Scientist: Our target is the C-terminal domain of the chromosomal replication initiator DnaA from Brevundimonas. These are the two sequences.
Target: MTGRIIARDVADFVAERHGMTFERLCVSSHRRSLARPRQIAMYAIRQLCPHMSLPHIGRLLGGRDHTTVLHGVRKIEGLMNTDDRIARVVDEVMVHFYAEPEHPVDTLLAVQIDAASKHLGALLHARRTELVRAA
Starting binder: GERERREARKRPKALGIALFLAALVRKIERALAREDADGASDALRDLSELKEKVRSFAEEFGLERKFASPLAKLDGVDRLLREERDAIARRAA

Predicted starting complex, target first:
């Protein structure tokens, strides 16, 4: 589909911004110098590639499970509020993919709205189903 | 060329809307996870603002047809979120 951002391209960009390869980004180290860029990649993929599920993002990034991805996304969300360096890196990633000539910005925005709407619809529907069961 | 210049005029506005959308998604997720009806009401106000930002962007650049379906999908989210906000408020009562 024209306008879709490839998750591997996002991960590659984040790795490059931190002076490392994709393979280095994916290693199983918990060192902050590797974990933080990986978490930024998790967050950015979730924002730019809304068709990717949390488990799929985990498989891309070194075989991690969805709970690790969710934790990483939440960690970056918190850090963006308190750490200008993290916020600036995330903004650089977002701006970069909005500058790609193969993704006209209006097409990209429409795709992102559709993906966000699908995600939120699924979330709201799942909550209604769980509440009916519990009642 | 002319296409590149038109794209450059759109870019800051499209990026701003995309960032607003991402923040709104997070706000909705937090309000739902916390069973926070007031937070859901705040998110509904932001959703109305998002729809206006998208509508204005589409009108400025002649993109009404392209954004008709995305806007309709946001209306669907609006309805579902409003229903869930009311359900949360009823459970708290």

Colleague: Every structure and binding effect we discuss is a computed prediction, not a measurement.

Scientist: Start with Gly1Ser, in the loop at the binder's N-terminus. Gly1 has no lasting contact with the target. Would the mutation be considered affinity-maturing?

Colleague: No, predicted affinity stays flat, so the starting design remains the current lead. Ser1 doesn't reach the target either. Binder Lys10 now rests against the target's Asp106, but that brings no predicted gain. A small change at a free chain end probably has little to act on.

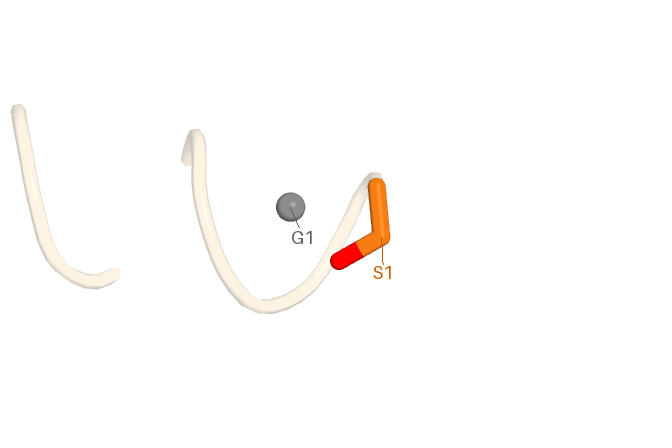
Close-up of Gly1Ser, with the old side chain in gray and the new one in orange; no target residue (blue) is close enough to be drawn. Only one of the repeated predictions is pictured each time, with dashes for its possible hydrogen bonds; the discussion ignores those that don't recur across predictions.

Scientist: Next is Pro12Ala, in the binder's helix 1. Pro12 doesn't touch the target. Better binder, worse binder, or equivalent?

Colleague: Better binder, by prediction, and this variant becomes the current lead. Ala12 makes no contact itself, but its neighbours shift: Arg11's side chain now hydrogen-bonds to the backbone of the target's Glu100 and Pro101, and Lys10 lies against Asp106. The likely reason is that alanine suits a helix, whereas proline tends to disturb one.

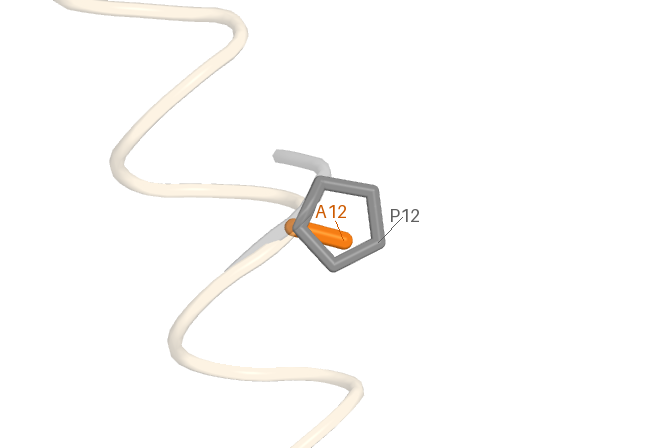
Close-up of Pro12Ala; no target residue is close enough to be drawn.

Scientist: Now a triple variant, Ile28Phe + Pro70Thr + Lys73Glu. In helix 1, Ile28 sits on the target's Leu120. In helix 3, Pro70 covers Ala110 and Ile113, and Lys73 forms a salt bridge with Asp114. How would you characterise the effect on binding?

Colleague: Unfavourable: binding is predicted to suffer, and the Pro12Ala design stays in the lead. Phe28 keeps Leu120, Thr70 keeps Ile113 but loses Ala110, and Glu73 now faces Asp114 with the same negative charge. That repulsion may well contribute, though the three mutations can't be separated here.

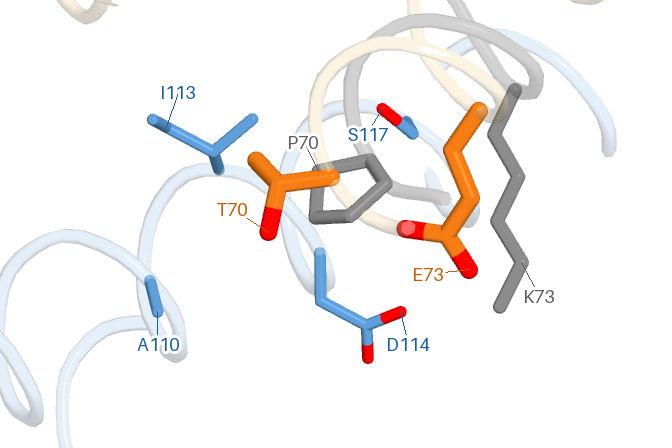
Close-up of Pro70Thr and Lys73Glu, with target residues Ala110, Ile113, Asp114 and Ser117.

Scientist: Suppose someone swapped in Ala8Arg, near the start of helix 1. Ala8 makes no target contact. Would that be an upgrade for binding?

Colleague: No, a downgrade in the predictions, so the lead is unchanged. Arg8 finds no partner on the target, although nearby Arg11 gains contact with the target's Ala99. These contacts don't explain the loss. All they show is that a long, charged side chain here gains nothing visible.

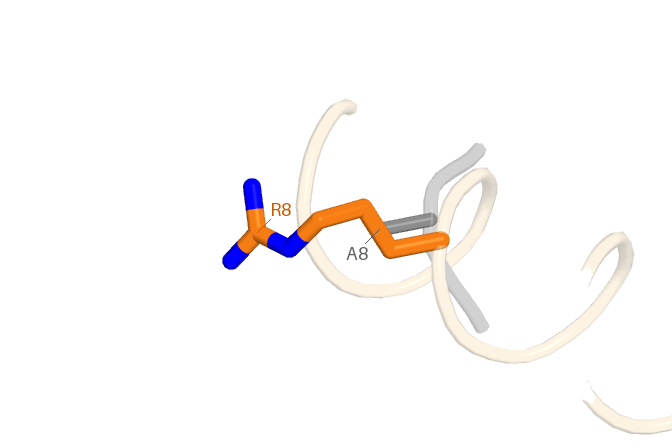
Close-up of Ala8Arg; no target residue is close enough to be drawn.

Scientist: Moving to helix 3, take Ala68Glu + Ile88Met. Ala68 is clear of the target, and Ile88 only grazes Arg127. Does the pair sacrifice binding strength?

Colleague: No, predicted strength is preserved, but without a gain the pair isn't carried forward. Glu68 stays clear of the target and Met88 still only grazes Arg127. With the direct contacts unchanged, a flat result is plausible.

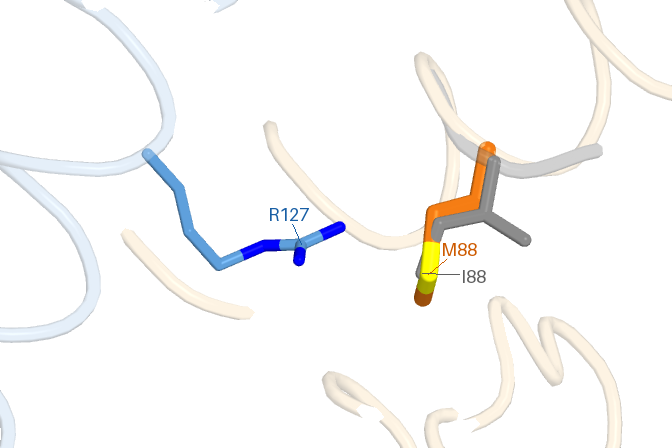
Close-up of Ile88Met, with target residue Arg127.

Scientist: Back in helix 1, Arg26 hydrogen-bonds to the target's Tyr43 and lies along Glu77. Would Arg26Lys mature affinity?

Colleague: No, affinity is expected to stay flat, and the current lead stands. Lys26 keeps Glu77 but loses the hydrogen bond to Tyr43. Leu15 and Leu19 of the binder also let go of the target's Met94. Keeping a positive charge beside Glu77 may be what matters most at this position.

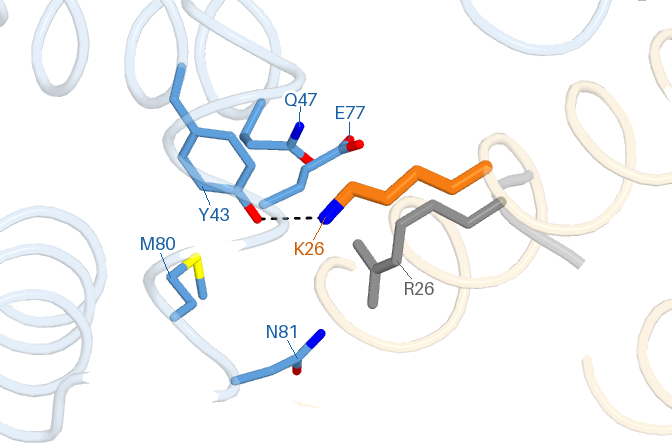
Close-up of Arg26Lys, with target residues Tyr43, Gln47, Glu77, Met80 and Asn81.

Scientist: Lys73 came up earlier as part of a triple. Evaluate Lys73Arg alone, given that Lys73 pairs with the target's Asp114: better, worse, or equivalent?

Colleague: Worse binder, according to the model, so Lys73 stays. Yet Arg73 keeps both the salt bridge and the close contact with Asp114. The listed contacts don't account for the drop. Positive charge alone evidently isn't enough here, and arginine's larger head group may fit less well.

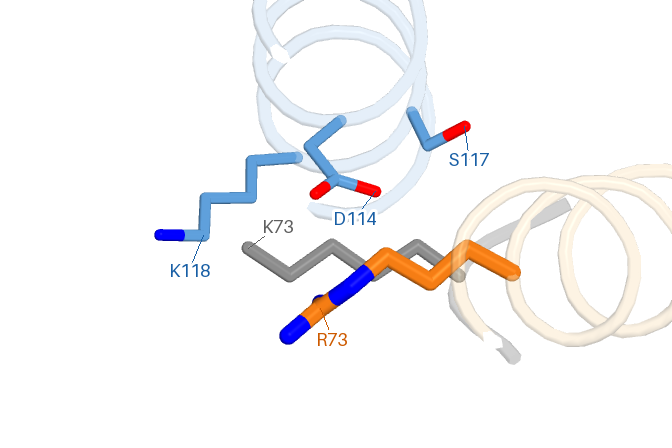
Close-up of Lys73Arg, with target residues Asp114, Ser117 and Lys118.

Scientist: Then Leu15Ala + Lys73Leu + Glu83Arg. In helix 1, Leu15 fills a space between the target's Met94, Val95 and Tyr98. In helix 3, Lys73 pairs with Asp114 and Glu83 with Arg128. What is the effect on binding?

Colleague: Unfavourable again: predicted binding suffers, and the lead holds. Ala15 reaches only Tyr98. Leu73 touches Asp114 and Ser117 but can't form a salt bridge, and Arg83 puts a positive charge near Arg128. Lost nonpolar contact and lost charge pairing could both contribute, and nothing here separates them.

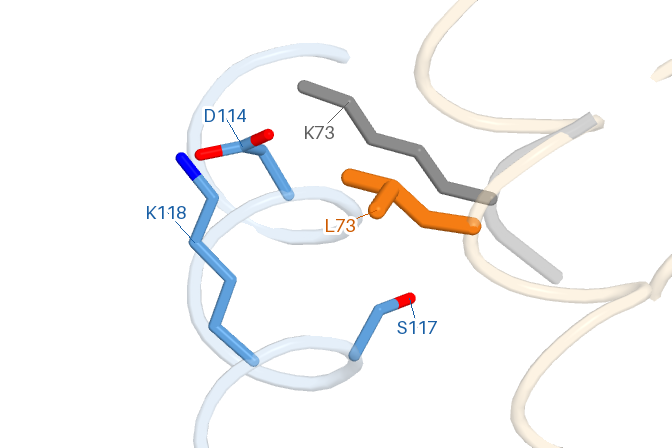
Close-up of Lys73Leu, with target residues Asp114, Ser117 and Lys118.

Scientist: Suppose someone swapped in Phe67Asp + Leu74Val, both in helix 3. Phe67 is buried against the target's Asp106, Leu109, Ala110 and Ile113, and Leu74 also meets Ile113. An upgrade?

Colleague: No, a predicted downgrade, so neither is kept. Asp67 has no stable contact with the target, and Val74 only brushes Ile113 and Ser117. Nearby, Lys66 loses its salt bridge to Asp106 and its hydrogen bond to Thr107. Replacing a large aromatic side chain with a small charged one is a likely cause, though Leu74Val may add to it.

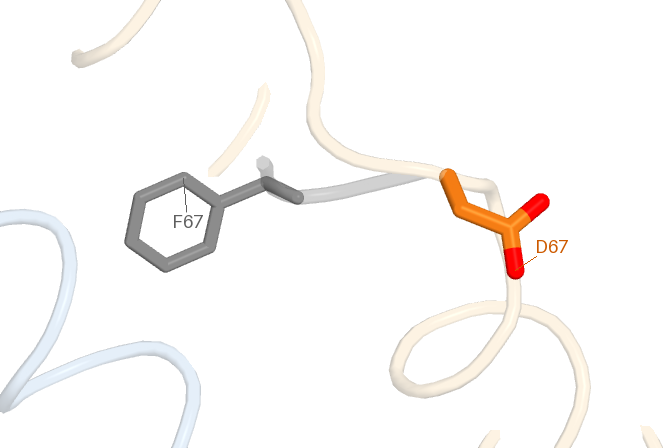
Close-up of Phe67Asp, with the old binder laid onto the new pose; no target residue is close enough to be drawn.

Scientist: Consider Lys10Arg + Lys66Glu + Pro70Ser. Lys10 and Lys66 both form salt bridges with the target's Asp106, Lys66 also hydrogen-bonds to Thr107, and Pro70 covers Ala110 and Ile113. Is binding strength sacrificed?

Colleague: Yes, the model expects strength to be sacrificed, and the lead is unchanged. Arg10 keeps its pairing with Asp106. Glu66 loses contact with the target altogether, and Ser70 keeps Ile113 but not Ala110. A negative charge at position 66 suits the area around Asp106 poorly, which may explain part of the loss, but the mutations came together.

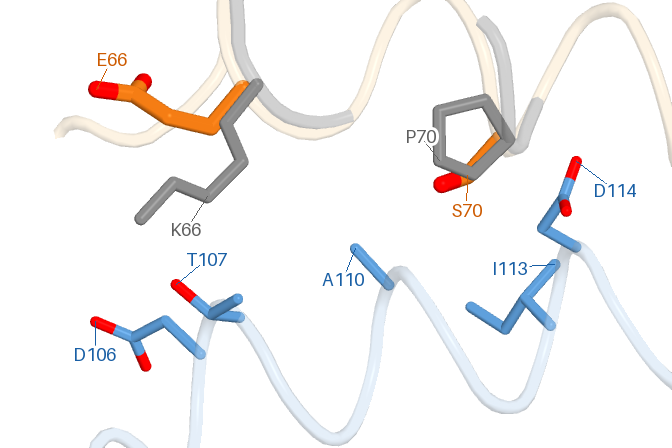
Close-up of Pro70Ser and Lys66Glu, with target residues Asp106, Thr107, Ala110, Ile113 and Asp114.

Scientist: In helix 1, Leu19 rests on the target's Met94. Would Leu19Tyr be affinity-maturing?

Colleague: No, it is predicted to erode affinity, so Leu19 remains. Tyr19 keeps Met94 and even adds a hydrogen bond to Asp91. Meanwhile Arg11 loses its contacts with Pro101, and Ala14 no longer touches Tyr98. Perhaps the bulkier side chain disturbs the fit of helix 1 by more than the new hydrogen bond repays.

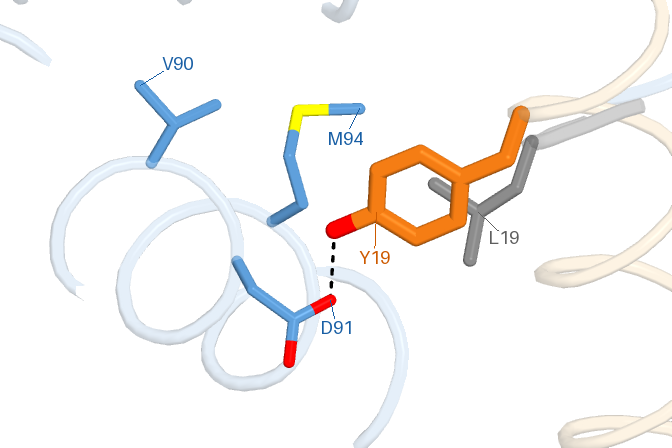
Close-up of Leu19Tyr, with target residues Val90, Asp91 and Met94.

Scientist: Leu80, in helix 3, touches the target's Leu124 and His125. Evaluate Leu80His: better, worse, or equivalent?

Colleague: Equivalent, as far as the predictions can tell, and the lead doesn't change. His80 keeps Leu124 and gives up His125. The ring probably still offers enough surface to Leu124, so this position seems to tolerate some polarity.

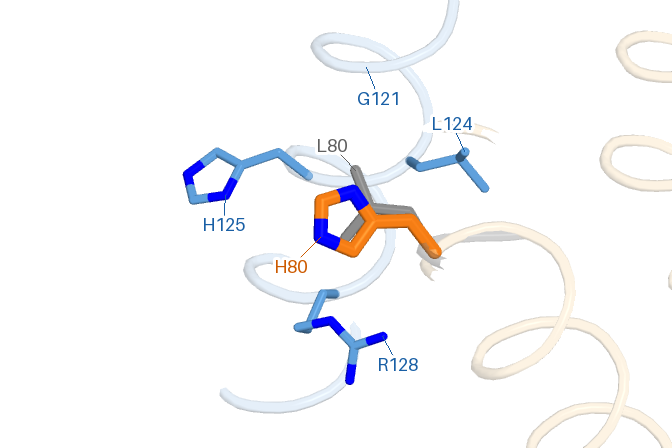
Close-up of Leu80His, with target residues Gly121, Leu124, His125 and Arg128.

Scientist: Now Lys13Ile + Ala22Met + Leu80Tyr. Lys13 is free of the target, Ala22 just grazes Tyr43 and Gln47 from helix 1, and Leu80 meets Leu124 and His125. How does the set affect binding?

Colleague: Favourable: binding is predicted to improve, and the triple variant becomes the current lead. Met22 now sits firmly against Tyr43, Gln47 and Met94. Tyr80 keeps Leu124, and Ile13 still touches nothing on the target. Arg26 loses its hydrogen bond to Tyr43, yet the prediction improves. The longer nonpolar side chain at position 22 is the clearest new contact, but the gain belongs to the set.

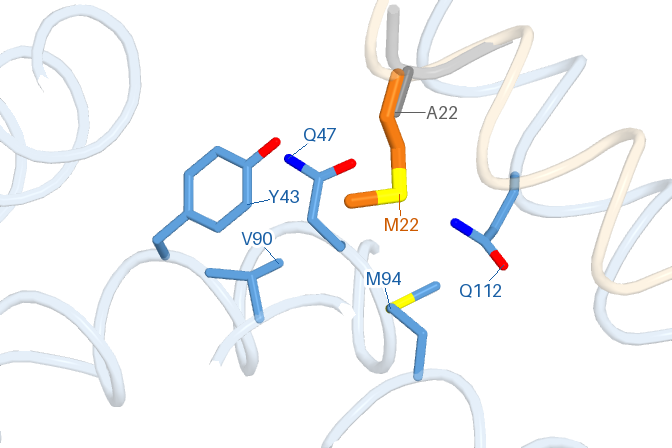
Close-up of Ala22Met, with target residues Tyr43, Gln47, Val90, Met94 and Gln112.

Scientist: On that new lead, suppose someone swapped in Lys66Arg + Leu74His. Lys66 pairs with the target's Asp106 and hydrogen-bonds to Thr107, and Leu74 sits on Ile113. Is that an upgrade?

Colleague: No, a downgrade by prediction, so both originals stay. Arg66 keeps Thr107 and touches Ala110, but its salt bridge to Asp106 is gone. His74 hydrogen-bonds to the backbone of Ile113 and leans on Ala116 and Ser117. Losing the charge pairing, and putting a more polar side chain where leucine was, are both plausible causes.

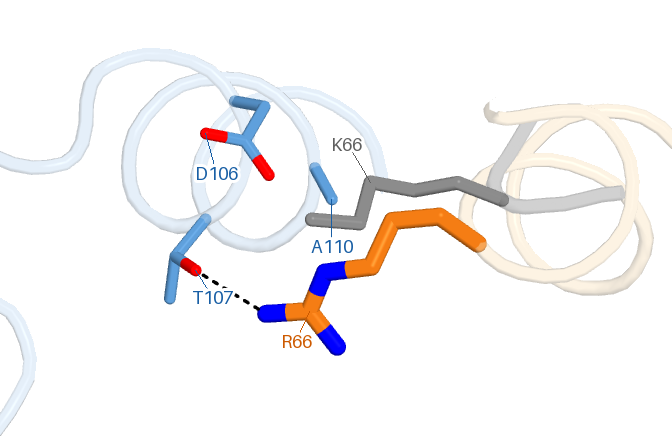
Close-up of Lys66Arg, with target residues Asp106, Thr107 and Ala110.

Scientist: Next, Ala14Arg + Leu21Glu in helix 1. Ala14 nestles against the target's Tyr98 and Val105, while Leu21 covers Gln112, Ile113 and Ala116. Does this sacrifice binding strength?

Colleague: Yes, and heavily: the predicted loss is large, and the lead stands. The model no longer places the binder reliably, so any new contacts can't be read. The likely problem is two charged side chains, one of them also much bulkier, in places that held small or nonpolar ones. Their shares can't be told apart.

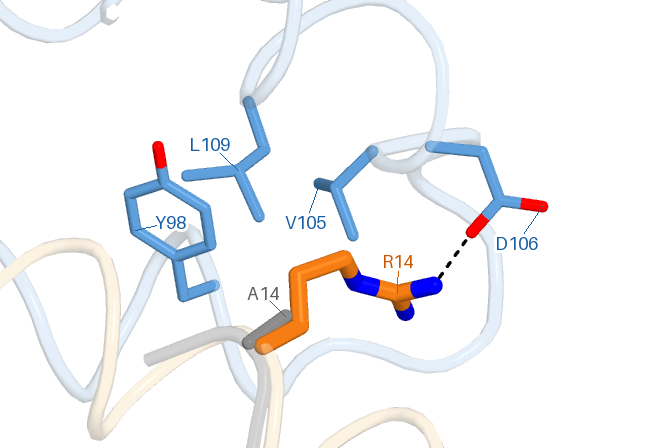
Close-up of Ala14Arg, with target residues Tyr98, Val105, Asp106 and Leu109.

Scientist: Let's return to Ala68Glu + Ile88Met, this time on the current lead. As before, Ala68 is clear of the target and Ile88 grazes Arg127. Would the pair be affinity-maturing now?

Colleague: Yes, here it is predicted to mature affinity, and the result becomes the current lead. Glu68 still makes no contact and Met88 still only grazes Arg127, so the contacts explain neither the gain nor the difference from the earlier flat result. The background may matter, but that is a tentative reading.

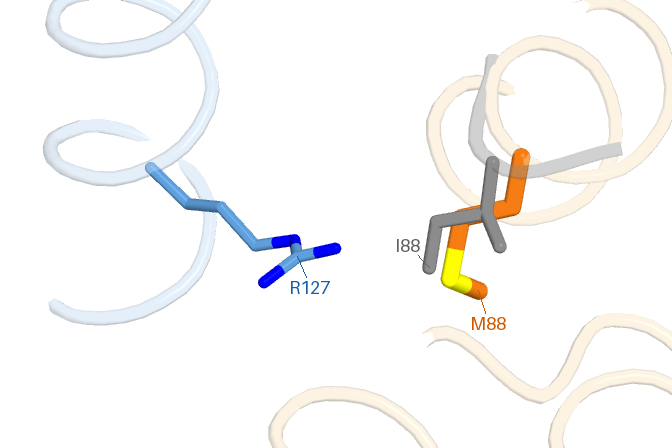
Close-up of Ile88Met on the newer background, with target residue Arg127.

Scientist: Which design is best overall, then?

Colleague: This one, carrying Pro12Ala, Lys13Ile, Ala22Met, Ala68Glu, Leu80Tyr and Ile88Met. It is predicted to be far better than the starting design, with a confidently modelled interface, though whether it really binds is unknown.
Final binder: GERERREARKRAIALGIALFLMALVRKIERALAREDADGASDALRDLSELKEKVRSFAEEFGLERKFESPLAKLDGVDRYLREERDAMARRAA

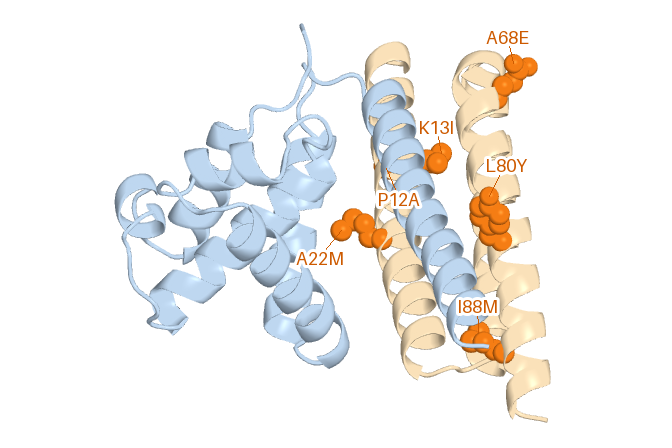
The whole final complex, with the target in pale blue, the binder in pale orange, and the side chains that differ from the start as orange spheres.

Scientist: What does this target want from a binder?

Colleague: The predictions favor two helices working together. In helix 1, keep position 14 small beside the target's Tyr98 and Val105, and keep leucines at 15, 19 and 21 facing Met94, Tyr98 and Ile113. Methionine at 22 looks promising against Tyr43, Gln47 and Met94, although it was only tried within a set. Position 26 accepts arginine or lysine near Glu77.

Scientist: And helix 3?

Colleague: Keep lysine at 66 for Asp106 and at 73 for Asp114. Arginine at 73 is predicted to be worse even alone; at 66 it was only tried alongside another mutation. Phe67, Pro70 and Leu74 form the nonpolar centre over Ala110 and Ile113, and every variant that changed them scored worse in prediction, always in combination. Position 80 is more forgiving, provided the side chain still covers Leu124.

Scientist: What should be avoided?

Colleague: Acidic side chains facing Asp106 or Asp114, and charged ones in the nonpolar patches. Don't count on an added hydrogen bond to rescue a disturbed fit, as Leu19Tyr suggests. Positions without contacts deserve attention too: Pro12Ala is predicted to help and Ala8Arg to hurt, though neither residue touches the target.